Target, a Ubiquitin Mut7-C domain-containing protein from Bacillota: MCEQEKKTIEVRAFIQLSAIFKKKNWPTPLILELEEPISGTELAEKLEIPLNEIEIIFINGLAKSMNDLIQAGDRVAFVPPGCPGPYRIHLGFYAKHQDNN

Starting binder, a nanobody: QVQLVESGGGLVQAGGSLRLSCAASGFTSSTNALHWYRQAPGKEREWVAAIIFDTDTAHYADSVKGRFTISRDNAKNTVYLQMNSLKPEDTAVYYCNVKLRIGPYERERYWGQGTQVTVSA

The predicted pose of the binder on its target:
């Protein structure tokens, strides 16, 4: 029974990427069964999101590489290039240098 | 062409250790990780561990975390799975696996032939 409770992930897409979710009639967050860990790149491929439209992946609130593995239970967010001005302008100089590593 | 050959399996008593090897060839930039899976008789194949080639970052299933260690030797194109504190429930055929990108949204899996691990009580 515990092995039959499928492991899932939550996927969100921000800014213009959220329009992809709406166009596909996907809920936010999108809940996916994940039978095995996959990379952020693999997840984008499964969702048919062009890789050049993603700048940052967040896994459980932390900025990660698109090559890092996503495991069952994770919360994933895709962020497009040119993220929104308010946070970029106010925090970009210091917060981005520390968070984007 | 991708080729994967597992070795190092055998019979061991509970509490023992084994080191599996996956000799890999034909890797390209379209492959970012090597995974280990296992399949016990009558059960579905399950994921065990993976190593990410870019960062040498290791990931483990909860059932093996702390007991198994995955590592890589780039000079020999070989990935190892060190299995310590083995339990009878670790008995399975162990396979290594890679996925190659074959299109913008498509990957193809390649499997080795497997190596048997048997852990006696």

Numbering is sequential along each chain, not by an antibody scheme. The binder's CDR3 forms salt bridges with an acidic patch of target Glu36, Glu42 and Glu45. CDR1 and CDR2 meet the target loop carrying Asn67 and Leu69, while the framework reaches target Glu36 and Pro37. All structures and binding outcomes here are computed, not measured. Every mutation is made in the parent, meaning the best binder so far.

Problem: Binder Ala50, in CDR2, grazes target Leu69. Is Ala50Phe predicted to weaken binding?

Solution: Yes, greatly. The variant cannot be placed on the target with confidence, so its contacts are unknown. There is probably too little room for a phenyl ring. The parent stays.

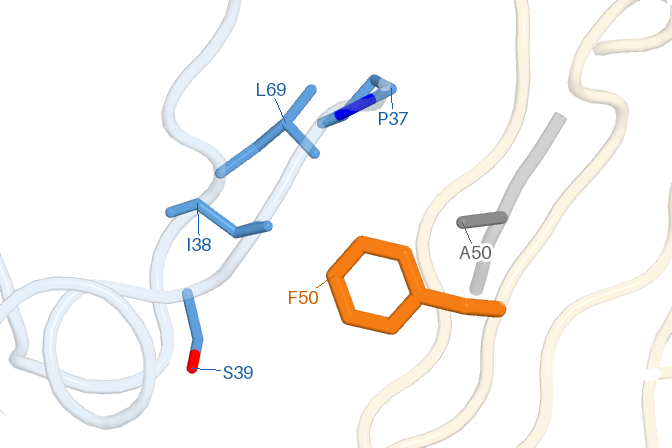
Ala50Phe near target Pro37, Ile38, Ser39 and Leu69, with the old side chain gray, the new one orange and target residues blue. Dashes in these pictures mark polar contacts in a single prediction; a bond that most other predictions lack is treated as absent in the text.

Problem: Binder Ile102, in CDR3, has no stable target contact. Is the Ile102Leu variant predicted to bind more tightly than the parent?

Solution: No, about as tightly, and it is not kept. Leucine finds no partner either, so the target probably sees little difference.

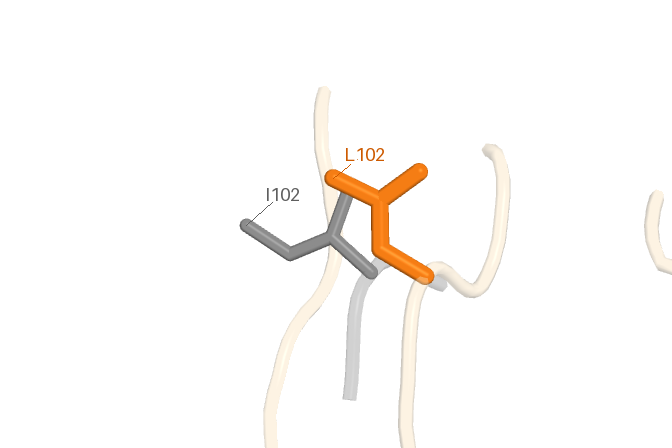
Ile102Leu, with no target residue near enough to draw.

Problem: Binder Phe53, in CDR2, does not steadily engage the target. Does Phe53Leu favour or disfavour predicted binding?

Solution: Neither, it seems, and the parent stays. Leucine is likewise unengaged. Neighbouring binder Ile52 loses its packing against target Asn67, apparently at little cost.

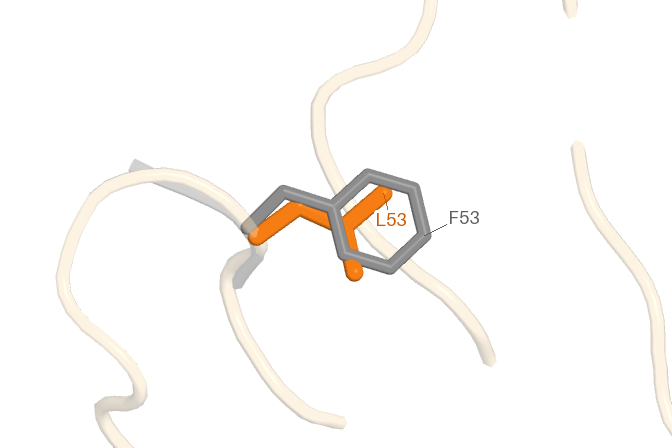
Phe53Leu, with no target residue in drawing range.

Problem: Binder Ile52 rests against target Asn67 and Leu69. State whether Ile52Thr is favourable or unfavourable for predicted binding.

Solution: Neither; it looks neutral and is not kept. The smaller threonine only brushes both residues, suggesting that close packing here is dispensable in this parent.

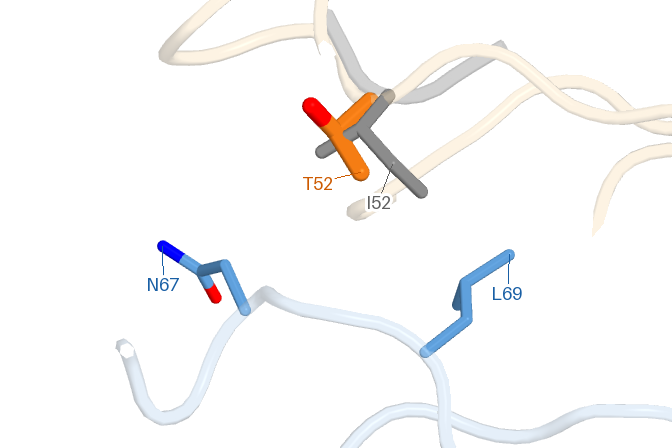
Ile52Thr beside target Asn67 and Leu69.

Problem: Binder Asn32, in CDR1, lightly touches target Ser39 and Asn67. Is Asn32Tyr expected to make a weaker binder?

Solution: No, predicted binding is essentially unchanged. The ring settles against target Asn67, but that seems to add little. The parent stays.

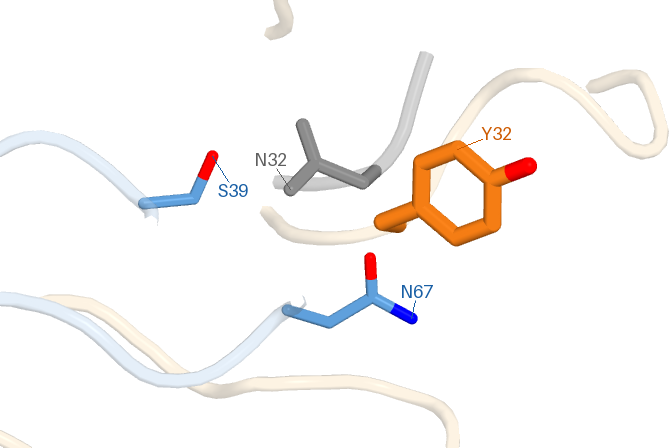
Asn32Tyr beside target Ser39 and Asn67.

Problem: Binder Asn32 skims target Ser39 and Asn67, while binder His35, also in CDR1, lies against target Leu69. Is Asn32Asp/His35Tyr predicted to bind more tightly than the parent?

Solution: No, about as tightly, so neither mutation is kept. Aspartate packs against and hydrogen-bonds to target Ser39, and tyrosine preserves the contact with target Leu69. Both mutations may be neutral, or their effects may cancel.

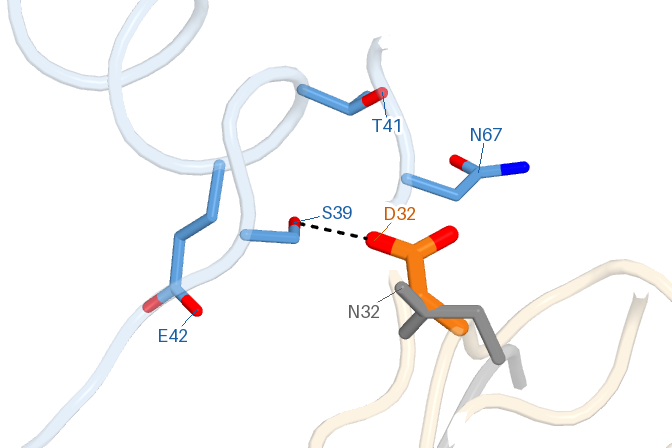
Asn32Asp near target Ser39, Thr41, Glu42 and Asn67.

Problem: Binder Arg107, in CDR3, lies against Glu42 and forms a salt bridge with Glu45, both in a target helix. Does Arg107Asp favour or disfavour modelled binding?

Solution: It disfavours it, and is dropped. Aspartate puts a negative charge close to target Glu42, making repulsion the likely cause. A new backbone hydrogen bond between binder Tyr60 and target Gln71 does not compensate.

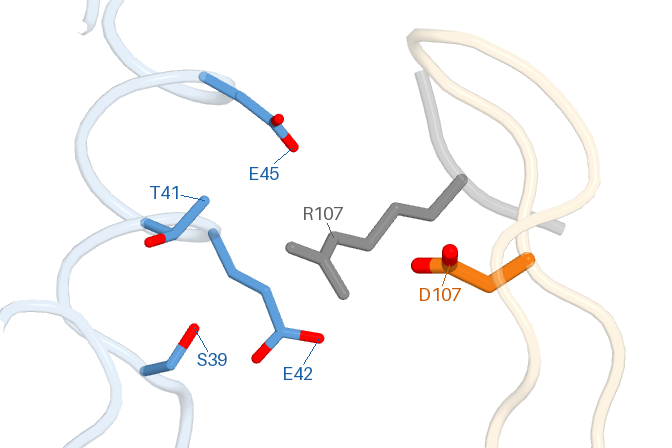
Arg107Asp near target Ser39, Thr41, Glu42 and Glu45.

Problem: Binder Arg107 still contacts target Glu42 and Glu45. State whether Arg107Asn is favourable or unfavourable for predicted binding.

Solution: Neither; it looks neutral, and the parent stays. Asparagine merely grazes target Glu42, and binder Lys99 loses its salt bridge to target Glu36. Meanwhile, binder Tyr37 gains packing against target Glu36, and binder Tyr60 a backbone hydrogen bond to target Gln71. Position 107 apparently tolerates losing its charge better than reversing it.

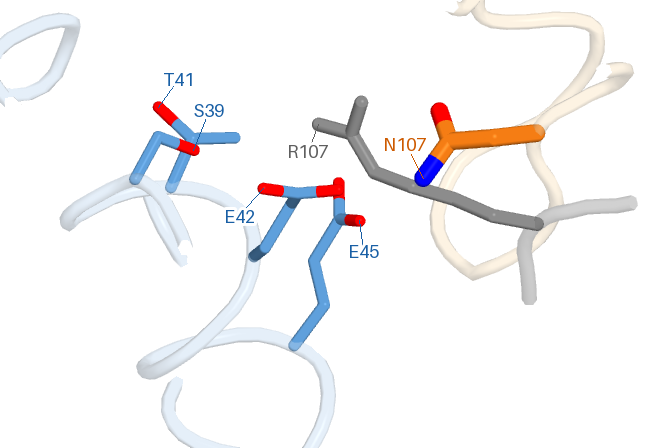
Arg107Asn near target Ser39, Thr41, Glu42 and Glu45.

Problem: Binder Ser30, in CDR1, has no lasting contact, while binder Arg107 meets target Glu42 and Glu45. Is Ser30Asn/Arg107Tyr predicted to bind more tightly than the parent?

Solution: Yes, more tightly, and it becomes the parent. Tyrosine packs against target Glu42 and hydrogen-bonds to target Glu45, while the asparagine stays unengaged. Binder Tyr60 and Tyr105 gain backbone hydrogen bonds to target Gln71 and Glu45 respectively, and binder Arg101 settles against target Thr41. Binder Lys99 releases target Glu36, and binder Tyr105 leaves target Glu48. A ring that both packs and donates a hydrogen bond plausibly suits this helix, though neither mutation is tested alone.

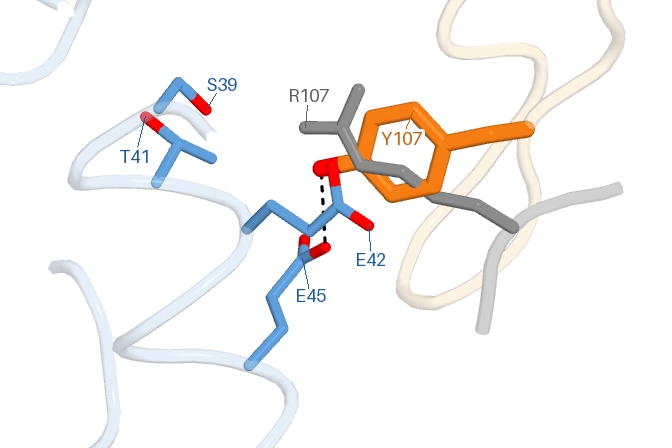
Arg107Tyr near target Ser39, Thr41, Glu42 and Glu45.

Problem: Binder Tyr105, in CDR3, meets target Glu45 through packing and a backbone hydrogen bond. Does Tyr105Gly favour or disfavour predicted binding?

Solution: It favours it, and is carried forward. Glycine gives up the packing but retains the backbone bond. The contacts do not explain the gain; perhaps glycine eases strain in the loop.

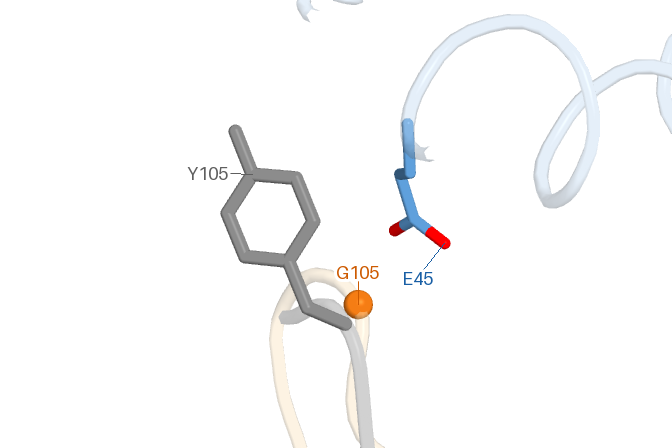
Tyr105Gly beside target Glu45.

Problem: Binder Asp54, in CDR2, packs against and hydrogen-bonds to target Asn67. Binder Ala58 (CDR2) and Glu106 (CDR3) have no stable partners. State whether Asp54Ser/Ala58Pro/Glu106Tyr is favourable or unfavourable for predicted binding.

Solution: Favourable; this variant becomes the parent. Serine keeps the hydrogen bond without the packing, proline and tyrosine remain unengaged, and binder His59 gains packing against target Asp68. Shedding two negative charges may suit an acidic site, and proline may stiffen CDR2, but the contributions cannot be separated.

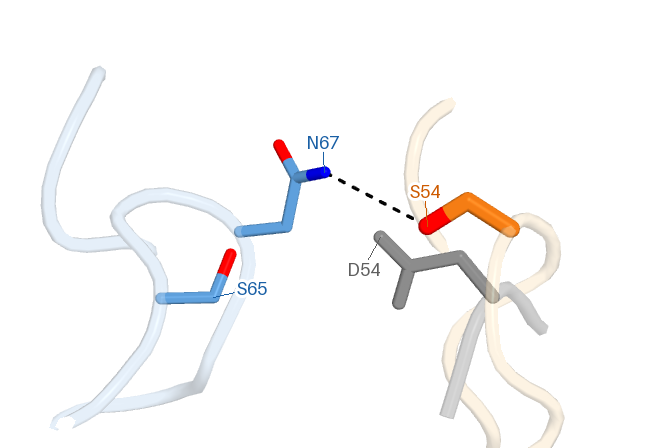
Asp54Ser beside target Ser65 and Asn67.

Problem: Binder Asn32 now rests on target Asn67 and hydrogen-bonds to its backbone. In CDR3, binder Lys99 forms a salt bridge with target Glu42, and binder Gly105 a backbone hydrogen bond with target Glu45. Is Asn32Phe/Lys99Tyr/Gly105Ser predicted to weaken binding?

Solution: Yes, greatly, and the parent stays. No reliable bound arrangement emerges. Phenylalanine lacks a hydrogen-bonding side chain, tyrosine cannot replace the salt bridge, and serine restricts the backbone more than glycine. Any of these could be responsible.

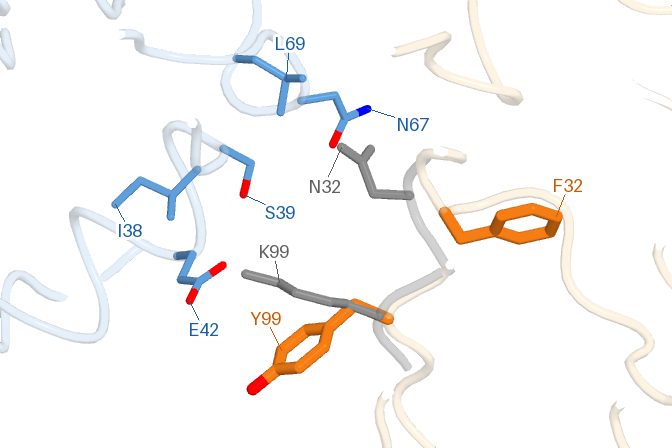
Lys99Tyr and Asn32Phe, overlaid on the parent's pose, near target Ser39, Glu42, Asn67 and Leu69.

Problem: Binder Asn32 and Ser54 both hydrogen-bond to target Asn67, and binder Ala50 grazes target Leu69. Is Asn32Asp/Ala50Ser/Ser54Ala predicted to bind more tightly than the parent?

Solution: No, less tightly, so it is dropped. Aspartate still packs against target Asn67, but both hydrogen bonds disappear, and the new serine only brushes target Pro37 and Leu69. Binder Ile52 takes over packing against target Asp68 from binder His59, which gains a hydrogen bond to target Gln71. The lost bonds are a plausible cause, though no mutation is isolated.

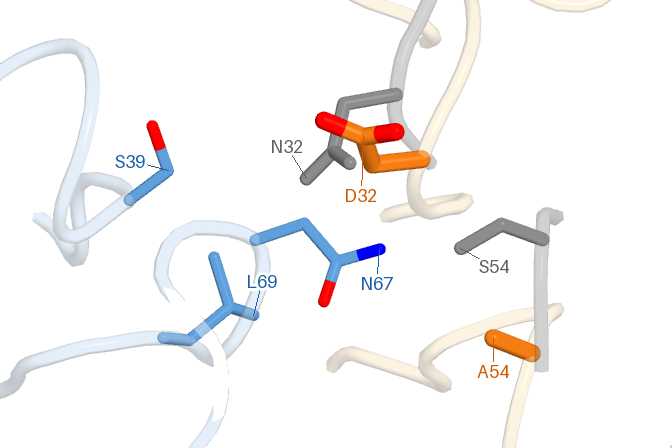
Asn32Asp and Ser54Ala near target Ser39, Asn67 and Leu69.

Problem: Binder Leu100, in CDR3, makes no persistent target contact. Does Leu100Lys favour or disfavour computed binding?

Solution: Neither, it seems, and it is not kept. Lysine finds no partner, suggesting that extra positive charge alone is not enough.

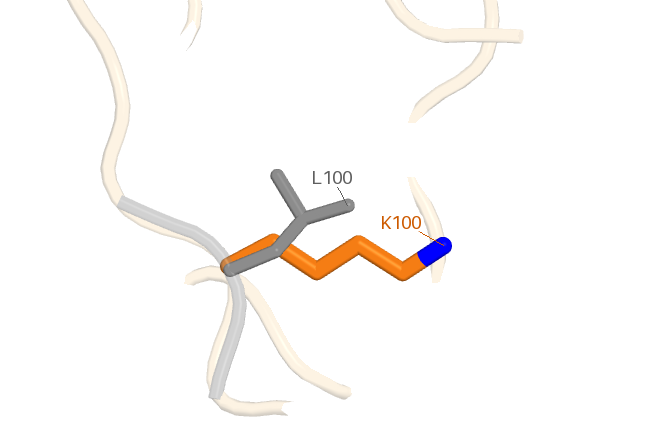
Leu100Lys, with no target residue close enough to show.

Problem: Neither binder Thr28, in CDR1, nor binder Ile102 steadily touches the target. State whether Thr28Asp/Ile102Leu is favourable or unfavourable for predicted binding.

Solution: Neither; it looks neutral, and the parent stays. Both new residues remain unengaged, which probably explains why this added negative charge is tolerated.

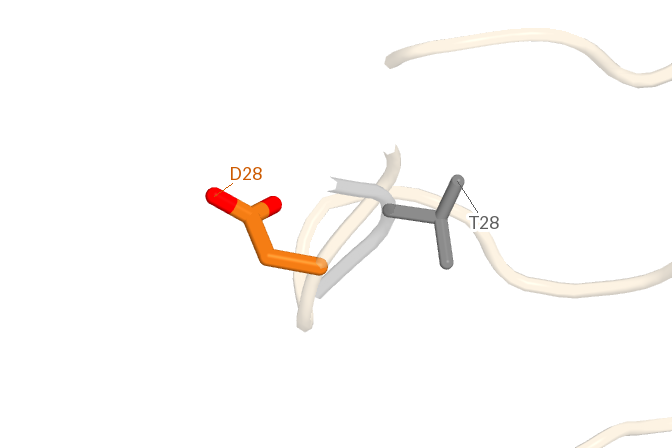
Thr28Asp, with the parent overlaid on the variant's pose and no target residue in drawing range.

Problem: Binder Ile52 sits against target Asn67 and Leu69. Is Ile52Phe expected to make a weaker binder?

Solution: Yes, a much weaker one by prediction, so it is dropped. The ring packs against target Asp68 and Leu69. Binder Asn32, His35 and Trp47 lose packing against target Asn67, Leu69 and Gln71 respectively. New contacts from binder Trp47 and Lys99 to target Glu36, and from binder His59 to target Gln71, do not make up for this. Since the smaller threonine is tolerated in the starting binder, extra bulk probably shifts the interface.

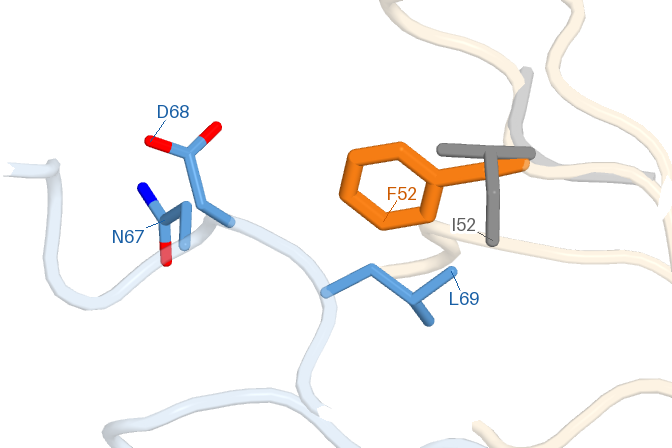
Ile52Phe near target Asn67, Asp68 and Leu69, with the parent overlaid on the variant's pose.

Problem: Binder Asn32 packs against target Asn67 and bonds to its backbone. Made in this parent, is the Asn32Tyr variant predicted to bind more tightly?

Solution: No, far less tightly, and it is dropped. Tyrosine retains the backbone bond but trades packing against target Asn67 for packing and a hydrogen bond at target Ser39. These contacts hardly explain so large a loss. The same mutation is neutral in the starting binder, where the asparagine is only loosely engaged, so the closer fit may now leave less room for a ring.

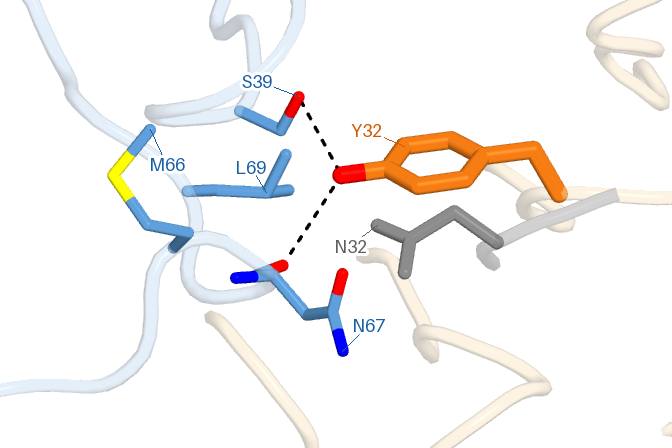
Asn32Tyr near target Ser39, Met66, Asn67 and Leu69.

Problem: Binder His59, in CDR2, lies against target Asp68 and Leu69, hydrogen-bonding to the former. Binder Pro104, in CDR3, skims target Glu45, and binder Tyr107 engages target Glu42 and Glu45. Does His59Ala/Pro104Lys/Tyr107Asn favour or disfavour predicted binding?

Solution: It strongly disfavours it, and the parent stays. The complex is too uncertain to assign contacts. Removing rings from both parts of the site could explain the loss, as could loosening CDR3 by replacing proline.

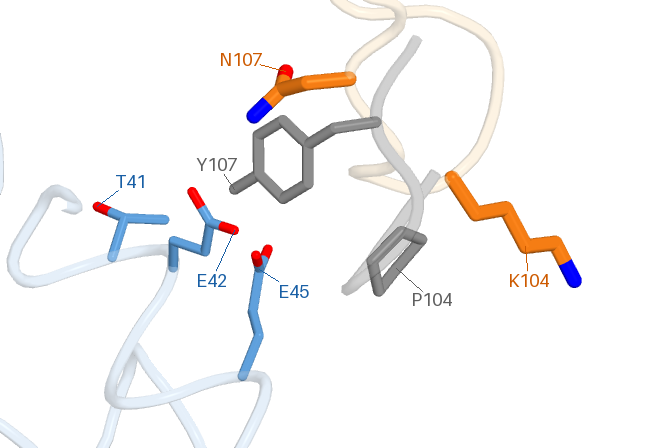
Tyr107Asn and Pro104Lys, overlaid on the parent's pose, near target Thr41, Glu42 and Glu45.

Problem: Binder Tyr107 rests on target Glu42 and hydrogen-bonds to target Glu45, while binder Arg109, also in CDR3, forms a salt bridge with target Glu36. State whether Tyr107Val/Arg109Lys is favourable or unfavourable for predicted binding.

Solution: Strongly unfavourable, so it is dropped. The new lysine preserves the bridge, but valine only grazes target Glu42 and loses the hydrogen bond. Binder Lys99 also loses its salt bridge to target Glu42. The contacts point towards position 107, although Arg109Lys cannot be ruled out.

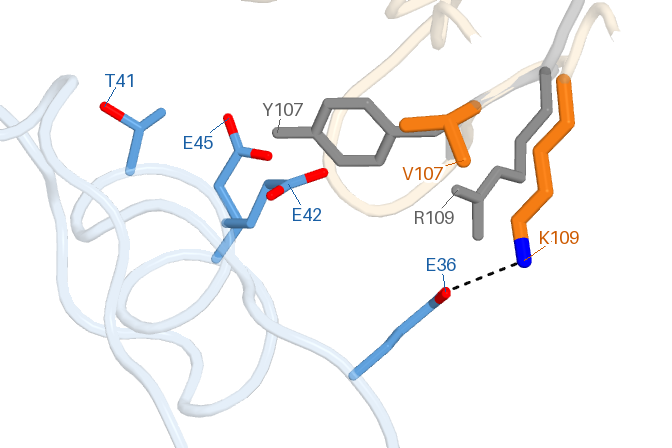
Tyr107Val and Arg109Lys near target Glu36, Thr41, Glu42 and Glu45.

The best design carries Ser30Asn/Asp54Ser/Ala58Pro/Tyr105Gly/Glu106Tyr/Arg107Tyr and is predicted to bind far better than the starting binder: QVQLVESGGGLVQAGGSLRLSCAASGFTSNTNALHWYRQAPGKEREWVAAIIFSTDTPHYADSVKGRFTISRDNAKNTVYLQMNSLKPEDTAVYYCNVKLRIGPGYYERYWGQGTQVTVSA

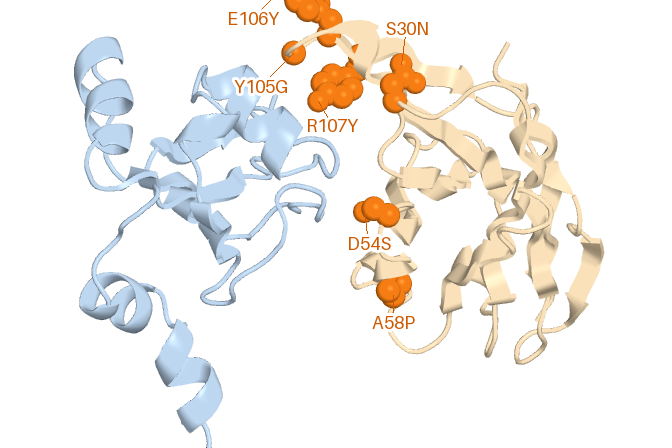
The final complex, with the target pale blue, the binder pale orange and side chains that differ from the start as orange spheres.

At the acidic patch, the predictions favour positive side chains with definite partners: binder Lys99, Arg101 and Arg109 pair with target Glu42, Glu45 and Glu36 respectively. Alongside them, they favour a hydrogen-bonding ring at binder position 107 and glycine at 105, whose backbone reaches target Glu45.

At the loop, the favoured design offers target Asn67 small polar partners in binder Asn32 and Ser54. It surrounds hydrophobic target Leu69 with binder His35, Ile52 and His59, the last also bonding to target Asp68. The binder's framework adds Tyr37, Trp47 and Tyr60 against target Glu36, Pro37 and Gln71.

The predictions argue against large rings at binder positions 50 and 52, and at 32 once it is closely engaged. They also disfavour a negative charge at 107, and combinations that strip away the hydrogen bonds to target Asn67 or the contacts with target Glu42 and Glu45.